# Minibinder variants against peptide deformylase

Target, peptide deformylase: MAERKIVLVGTPVLRERASEVGPEMLGTPALHDLVADMVETMRKAPGVGLAAPQIGVPLRVIVLEDSDRSMSYLTEEERRARGRVVVPLTAIVNPVLRFLGKEKHTFGEGCLSVPGYSAQVARFAEVEVTGLTADGAPYSWGVSGWPARILQHEIDHLDGTLYVDRMNTRTLAALEPRED

Starting binder: SEEELRKETEEILRKAKIFLRFILGAPGYDVDKIYELKKYFKDKAKNSKNAKVRRFARIMADFEPI

Predicted complex (target, then binder):
């Protein structure tokens, strides 16, 4: 496994619809190596999600992981407000979202492919994702809160959508230091 | 004192530059440093007596990368 370069906004692959992973690729060493590279890249960034287009690979593959370590900067109350809970390392191939209602929650987001900025983004509170494991087994997961936010963020990448396409534009902020 | 407030401003700007270098892929920082810097910005956003520091720190603290 190897850490891959994360491509930045302006790179064409981030604006294209990623291709489905075909049945011939399921369970192959190549797909497992891609997933392993994505996991190492996400962990070292660090992030709690990554989509294959973010490392230049136009395939419908996402990974996510959220741990006590990655949320260690939040108090228990802040975790509860976000519905942010541990998500074991998860890889989903050909994921499809279904929204389970109309309720949305708004929080700040950043993206590894749009470094140095943040903005407030409304996301659906509850979703169901379906897809496949890297071995081609069916996968289904119904979630709410921060895990639902991660899924929406990462699956958007597979459709060429970045959080800046959904943000409240008046909340976009640069993280760059400024002279006082 | 004015000197303490000025030093605080210099400190937060230095830490913000370090944070941004790491987010932009600069080598040499481990993941735990990112989380320590996040804690620092949250503390300053809540507790600094300097309004400019609180405002800047809030921006840094609200950054939650996915």
């Amino acid at each position: 496994m190897a850490e891959r370069k994360i491509v930045l906004v302006g790179t064409p692959v981030l604006r294209e619809r990623a291709s489905e992973v075909g049945p011939e690729m399921l369970g192959t060493p190549a797909l497992h190596d891609l997933v392993a590279d994505m996991v190492e890249t996400m962990r070292k960034a660090p992030g709690v999600g990554l989509a294959a287009p973010q490392i230049g690979v136009p395939l419908r593959v996402i990974v996510l992981e959220d741990s006590d370590r990655s949320m260690s900067y939040l108090t228990e109350e802040e975790r509860r407000a976000r519905g942010r809970v541990v998500v074991p390392l998860t890889a989903i191939v050909n994921p499809v979202l279904r929204f389970l209602g109309k309720e949305k929650h708004t929080f700040g987001e950043g993206c590894l492919s749009v470094p140095g900025y943040s903005a407030q983004v409304a996301r659906f509170a509850e979703v169901e994702v379906t897809g496949l494991t890297a071995d081609g087994a069916p996968y289904s997961w119904g979630v709410s809160g921060w895990p639902a936010r991660i899924l929406q963020h990462e699956i958007d990448h597979l459709d060429g959508t970045l959080y800046v396409d959904r943000m409240n534009t008046r909340t976009l902020a640069a993280l760059e230091p400024r002279e006082d | 004192s004015e000197e303490e407030l000025r030093k605080e401003t210099e400190e937060i700007l230095r830490k913000a530059k370090i944070f941004l270098r790491f987010i932009l892929g600069a080598p040499g920082y481990d993941v735990d440093k990112i989380y320590e810097l996040k804690k620092y910005f949250k503390d300053k956003a809540k507790n600094s007596k300097n309004a400019k520091v609180r405002r800047f720190a809030r921006i840094m603290a609200d950054f939650e990368p996915i």

All structures and outcomes here are computed predictions, untested by experiment.

## 1. V31A

Binder Val31, in helix 2, touches target Lys44, Pro46 and Arg69. Does V31A weaken the predicted interaction?

Result: No, the predicted interaction is essentially unaffected. Alanine keeps only the Pro46 contact, so the other two seem dispensable. The starting design stays.

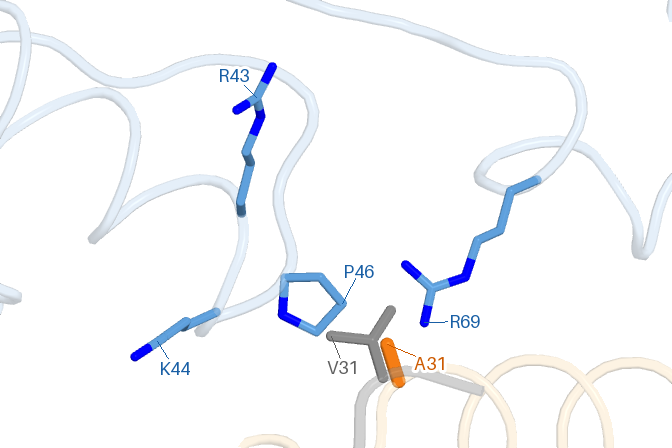
V31A (old side chain gray, new orange) beside target Lys44, Pro46 and Arg69 (blue). Dashes in these pictures mark polar contacts in a single prediction; the text follows the consensus of the predictions, so the two can differ.

## 2. E64A

Glu64, in the binder's terminal loop, forms salt bridges with target Arg82 and Arg84, touches Tyr73 and Trp146, and shares a backbone hydrogen bond with Gly110. How does E64A change predicted affinity?

Result: It probably lowers it greatly. The binder cannot be reliably placed, perhaps because alanine cannot pair with the arginines.

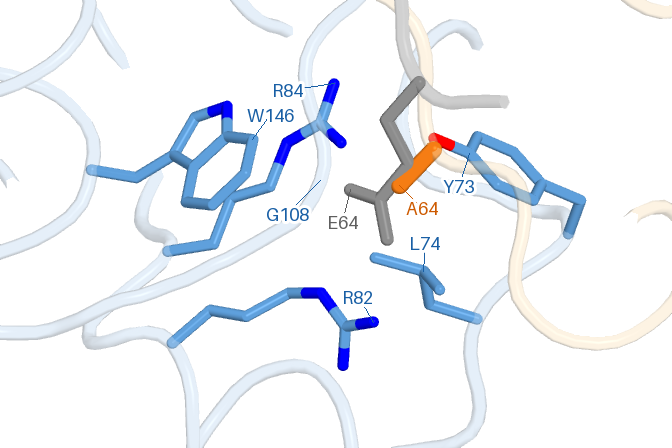
E64A beside target Arg82, Arg84 and Trp146.

## 3. K17F/E64L

Binder Lys17, in helix 1, rests on target Pro177, while binder Glu64 engages both arginines. Would K17F/E64L bind any differently in the model?

Result: Yes, it is predicted to bind far more weakly. No dependable binding arrangement emerges. Losing the acid is a plausible cause, but this variant cannot separate the mutations.

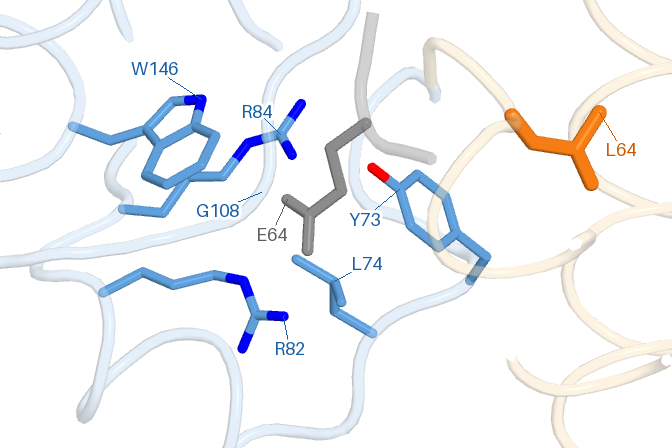
E64L, with the variant laid onto the earlier design's pose, near target Arg82 and Arg84.

## 4. Y35Q/I66S

Binder Tyr35, in helix 2, touches target Pro46, Arg69, Ser70 and Tyr73. The binder's last residue, Ile66, nestles among target Val48, Glu109, Arg149, Ile150 and His153, with backbone hydrogen bonds to Val48, Gly49 and Gly110. Should we consider Y35Q/I66S a downgrade?

Result: Yes, a large predicted downgrade. The binder's placement becomes uncertain. Smaller polar side chains may sacrifice packing at either site or both.

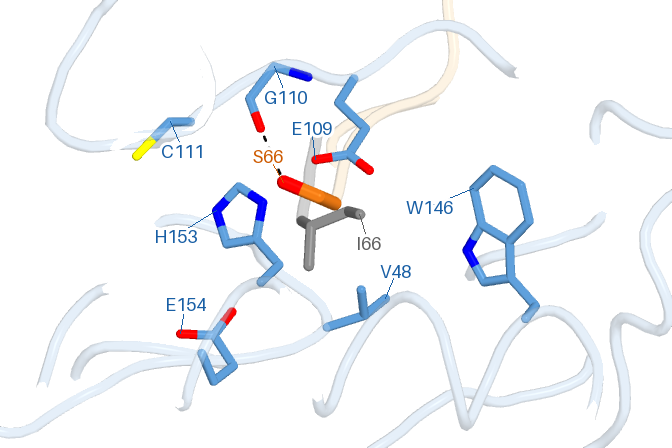
I66S beside target Val48, Glu109 and His153.

## 5. E64L

Leucine now replaces the binder's arginine-pairing Glu64 with no other change. With E64L, is modelled binding tightened or loosened?

Result: Loosened, by the look of the prediction. The contacts are again uncertain, but leucine cannot form salt bridges. The loss is milder than with K17F/E64L, suggesting that K17F added harm there.

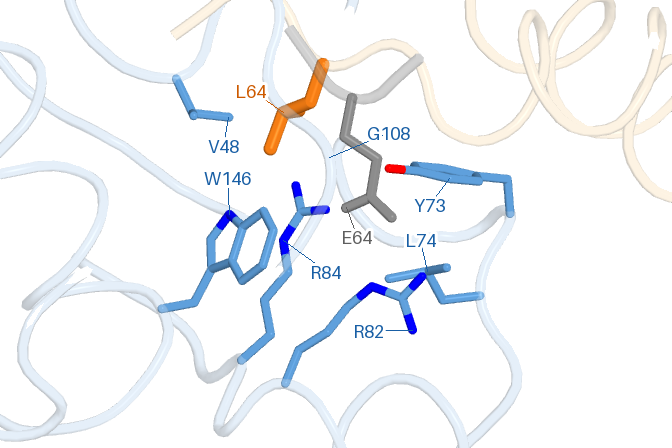
E64L beside target Tyr73, Arg82 and Arg84.

## 6. I34F

Binder Ile34, in helix 2, leans against target Pro46. Does I34F make the modelled association less stable?

Result: No, it is predicted to become more stable, and I34F is carried forward. Phenylalanine meets the same proline, plausibly offering its ring a broader face. The gain comes despite binder Phe63 losing contact with target Tyr117, and binder Ile66 its backbone bond to target Val48.

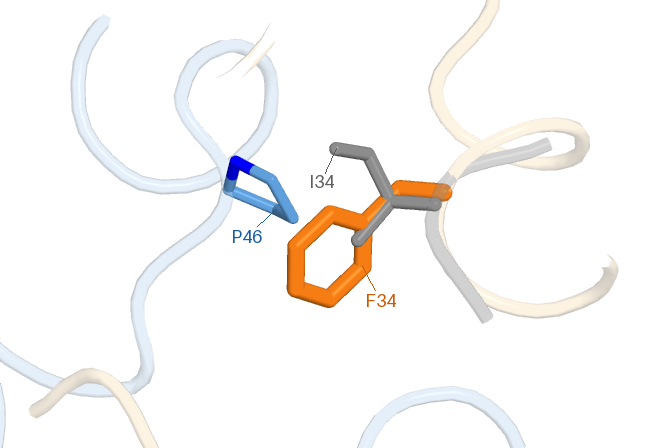
I34F beside target Pro46.

## 7. F56W/M60L

In binder helix 3, Phe56 touches target Pro177 and Met60 touches target Leu175. Does F56W/M60L weaken the predicted interaction?

Result: No, the predicted interaction tightens greatly, making I34F/F56W/M60L the best design so far. Tryptophan spans target Pro177, Arg178 and Glu179, while leucine retains Leu175. Binder Leu13 and Ile59 gain contacts with target Glu179 and Ala173, respectively. Broader coverage of this loop may explain the gain, though neither mutation can take sole credit.

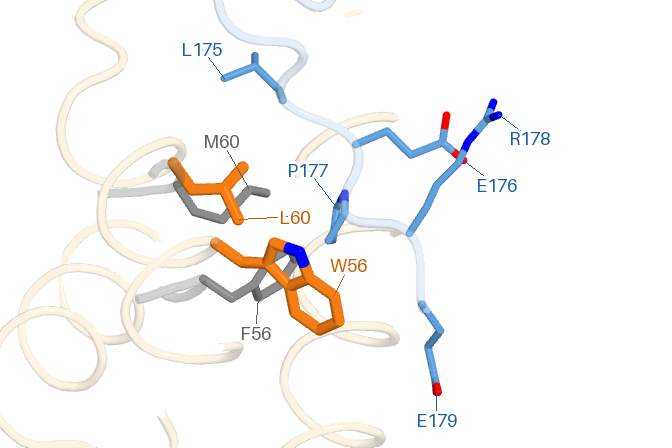
F56W/M60L along target Leu175 through Glu179.

## 8. F63Y/I66T

In the binder's terminal loop, Phe63 touches target Gly110, Ser118 and Leu175. Binder Ile66 now sits against target Glu109, Trp146, Arg149, Ile150 and His153. How does F63Y/I66T change predicted affinity?

Result: It probably lowers it. Tyrosine loses Ser118. Threonine adds hydrogen bonds to target Gly110 and His153 but packs only against His153, so the new bonds apparently cannot offset the lost packing.

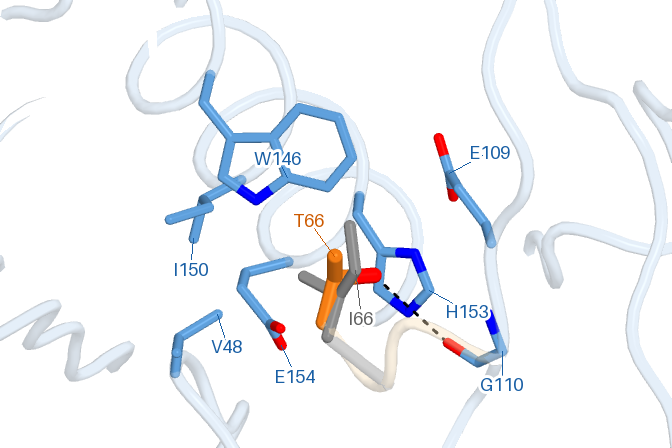
I66T beside target Gly110, Trp146, Ile150 and His153.

## 9. E64F

Besides its salt bridges, binder Glu64 now hydrogen-bonds to target Tyr73. Would E64F bind any differently from the best design so far in the model?

Result: Yes, it is predicted to bind more weakly. The ring lies against target Gly47, Val48, Ser70 and Tyr73, which seems a poor exchange for glutamate's salt bridges and hydrogen bonds.

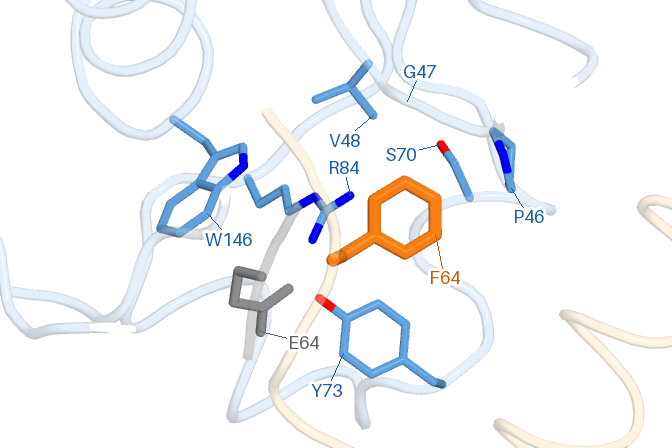
E64F beside target Gly47, Val48, Ser70 and Tyr73.

## 10. Y35E/E64S

Binder Tyr35 lies against target Arg69, Ser70 and Tyr73, and binder Glu64 bridges target Arg82 and Arg84. Should we count Y35E/E64S as a downgrade?

Result: Yes, a steep predicted downgrade. The new glutamate touches Arg69 and hydrogen-bonds to target Ser72. Serine preserves the hydrogen bonds to target Tyr73 and Gly110, but neither salt bridge. Lost aromatic packing and lost charge pairing may both contribute.

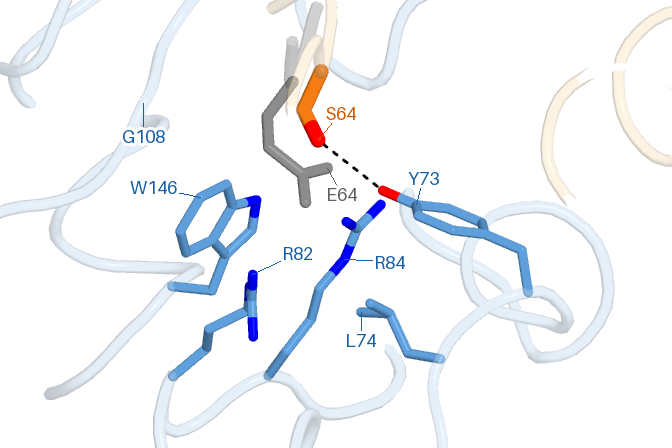
E64S beside target Tyr73, Arg82 and Arg84.

## 11. I66T

Binder Ile66 occupies the pocket lined by target Trp146, Ile150 and His153. With I66T alone, is modelled binding tightened or loosened?

Result: Loosened, going by the prediction. Threonine retains only the His153 contact and the backbone bond to target Gly110. The pocket seems to prefer a larger, nonpolar side chain, consistent with both double mutants involving this position.

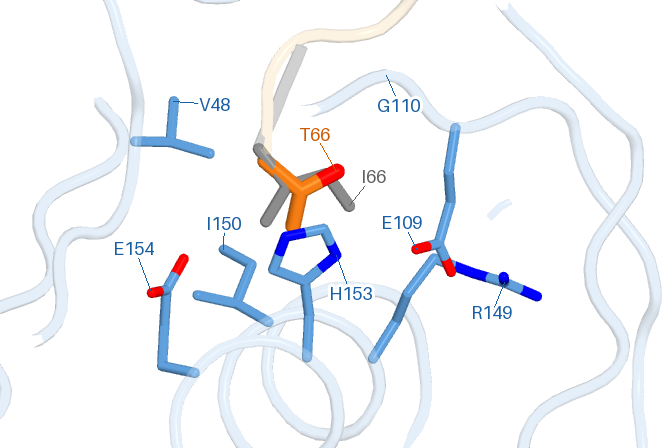
I66T beside target Gly110, Ile150 and His153.

## 12. L60M

Binder Leu60 rests on target Leu175. Does restoring methionine with L60M make the modelled association less stable?

Result: Yes, it is predicted to become less stable. Methionine only grazes target Leu175 and Pro177, and binder Leu20 loses its own Leu175 contact. Leucine thus contributes when binder Trp56 is present, perhaps because its branched shape fits more snugly.

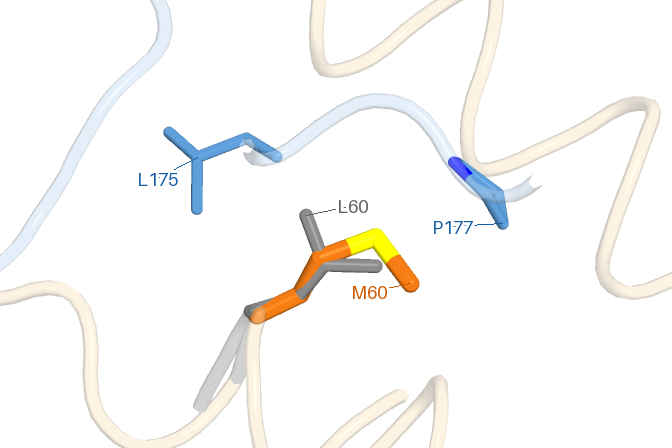
L60M beside target Leu175 and Pro177.

## 13. L20N/Y35F

Binder Leu20, in helix 1, touches target Leu175 and Glu176, while binder Tyr35 meets target Arg69, Ser70 and Tyr73. Does L20N/Y35F weaken the predicted interaction?

Result: Yes, the predicted interaction weakens. Asparagine keeps both contacts and hydrogen-bonds to the Leu175 backbone, while phenylalanine loses Tyr73. The cost could come from polarity beside Leu175, the missing hydroxyl, or both.

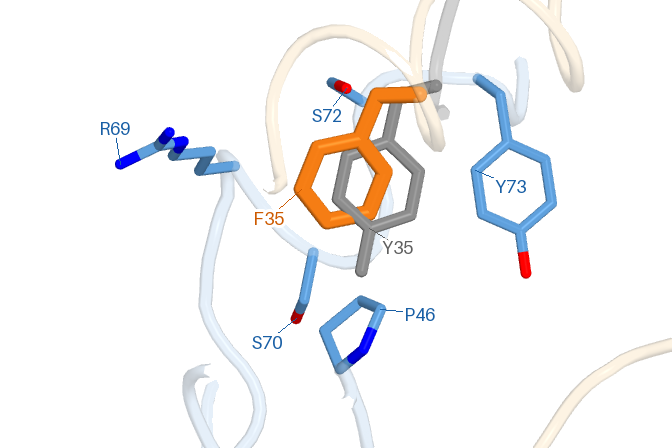
Y35F beside target Arg69, Ser70 and Tyr73.

## 14. F34M

Binder Phe34 sits against target Pro46. How does F34M change predicted affinity?

Result: It probably lowers it. Methionine still reaches Pro46, as isoleucine did. Both trail phenylalanine, suggesting that this proline favors a flat aromatic partner.

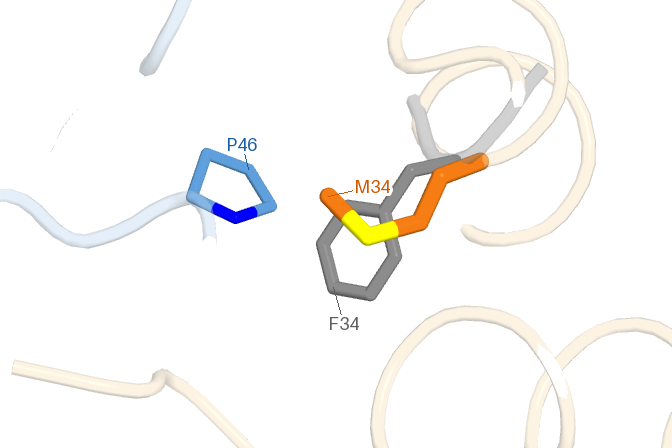
F34M beside target Pro46.

## 15. E64I

Binder Glu64 combines its salt bridges with contacts to target Tyr73, Gly108, Gly110 and Trp146. Would E64I bind any differently in the model?

Result: Yes, it is expected to bind more weakly. Isoleucine keeps the Gly110 backbone bond and Trp146 contact, but these evidently cannot replace charge pairing.

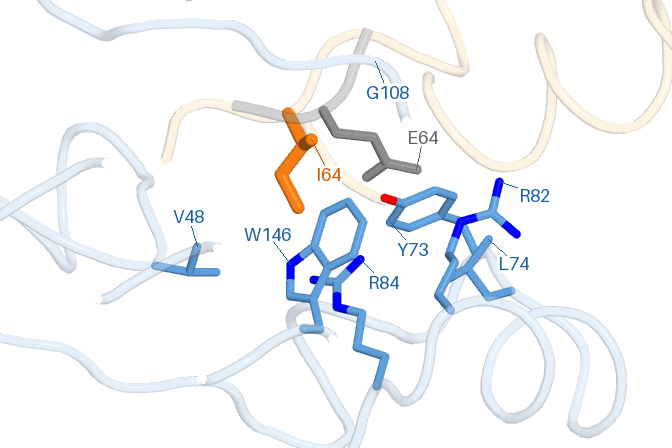
E64I beside target Arg82, Arg84 and Trp146.

## 16. E64M

Methionine is flexible like binder Glu64, but lacks the charge that engages target Arg82 and Arg84. Should we regard E64M as a downgrade?

Result: Yes, a large predicted downgrade. Methionine touches target Gly47 and keeps the Gly110 backbone bond, while binder Tyr35 and Lys42 lose their hold on target Tyr73. That disruption may compound the loss of the salt bridges.

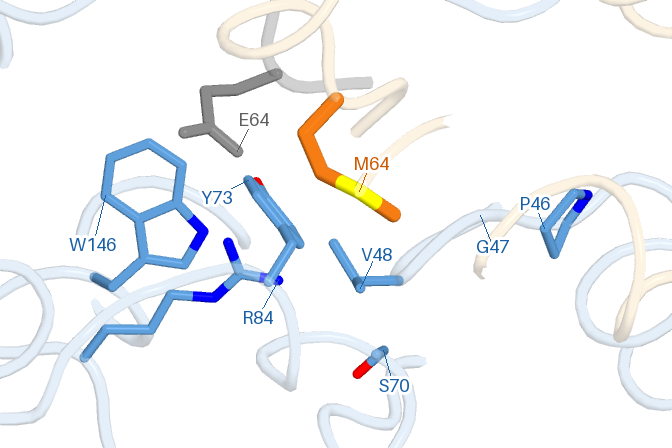
E64M beside target Gly47, Tyr73 and Arg84.

## 17. F22I

Binder Phe22, in helix 1, only brushes target Pro46. With F22I, is modelled binding tightened or loosened?

Result: Tightened, by the look of the prediction, and F22I is kept. Isoleucine makes no lasting contact with the target, so the contacts do not explain the gain.

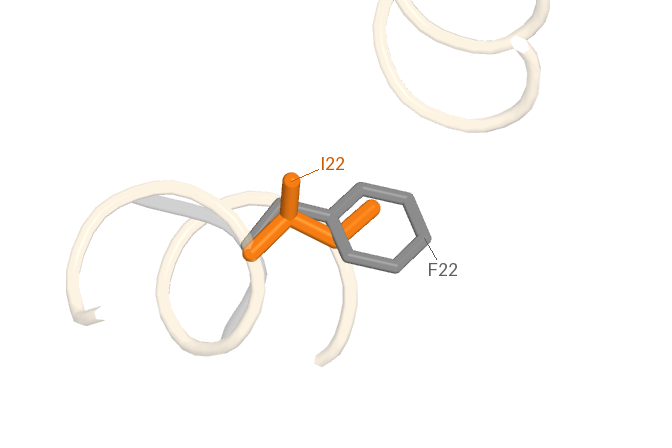
F22I, with no target residue close enough to be drawn.

## What the target wants from a binder

The best design overall is F22I/I34F/F56W/M60L, predicted to bind far better than the start.

Final binder: SEEELRKETEEILRKAKIFLRIILGAPGYDVDKFYELKKYFKDKAKNSKNAKVRRWARILADFEPI

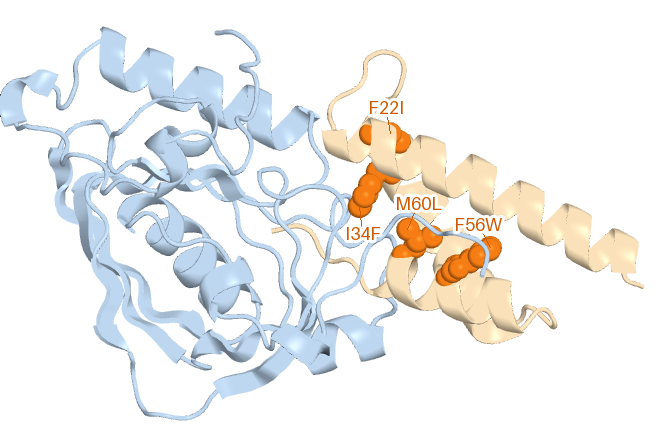
The final complex, target pale blue and binder pale orange, with side chains that differ from the start as orange spheres.

The predictions most consistently favor glutamate at binder position 64, facing target Arg82 and Arg84. They also favor a bulky nonpolar residue, isoleucine, at binder position 66, beside target Trp146, Ile150 and His153.

On the binder's helices, they favor an aromatic ring at 34 against target Pro46 and leucine at 60 against target Leu175. Binder Trp56, Tyr35, Leu20 and Phe63 appear worth keeping, though each was changed only alongside another mutation. Isoleucine is preferred to phenylalanine at binder position 22, for unclear reasons.

The predictions argue against uncharged residues at binder position 64, small polar ones at 66, and methionine at 34 or 60. They also caution against giving up close nonpolar packing for an extra hydrogen bond.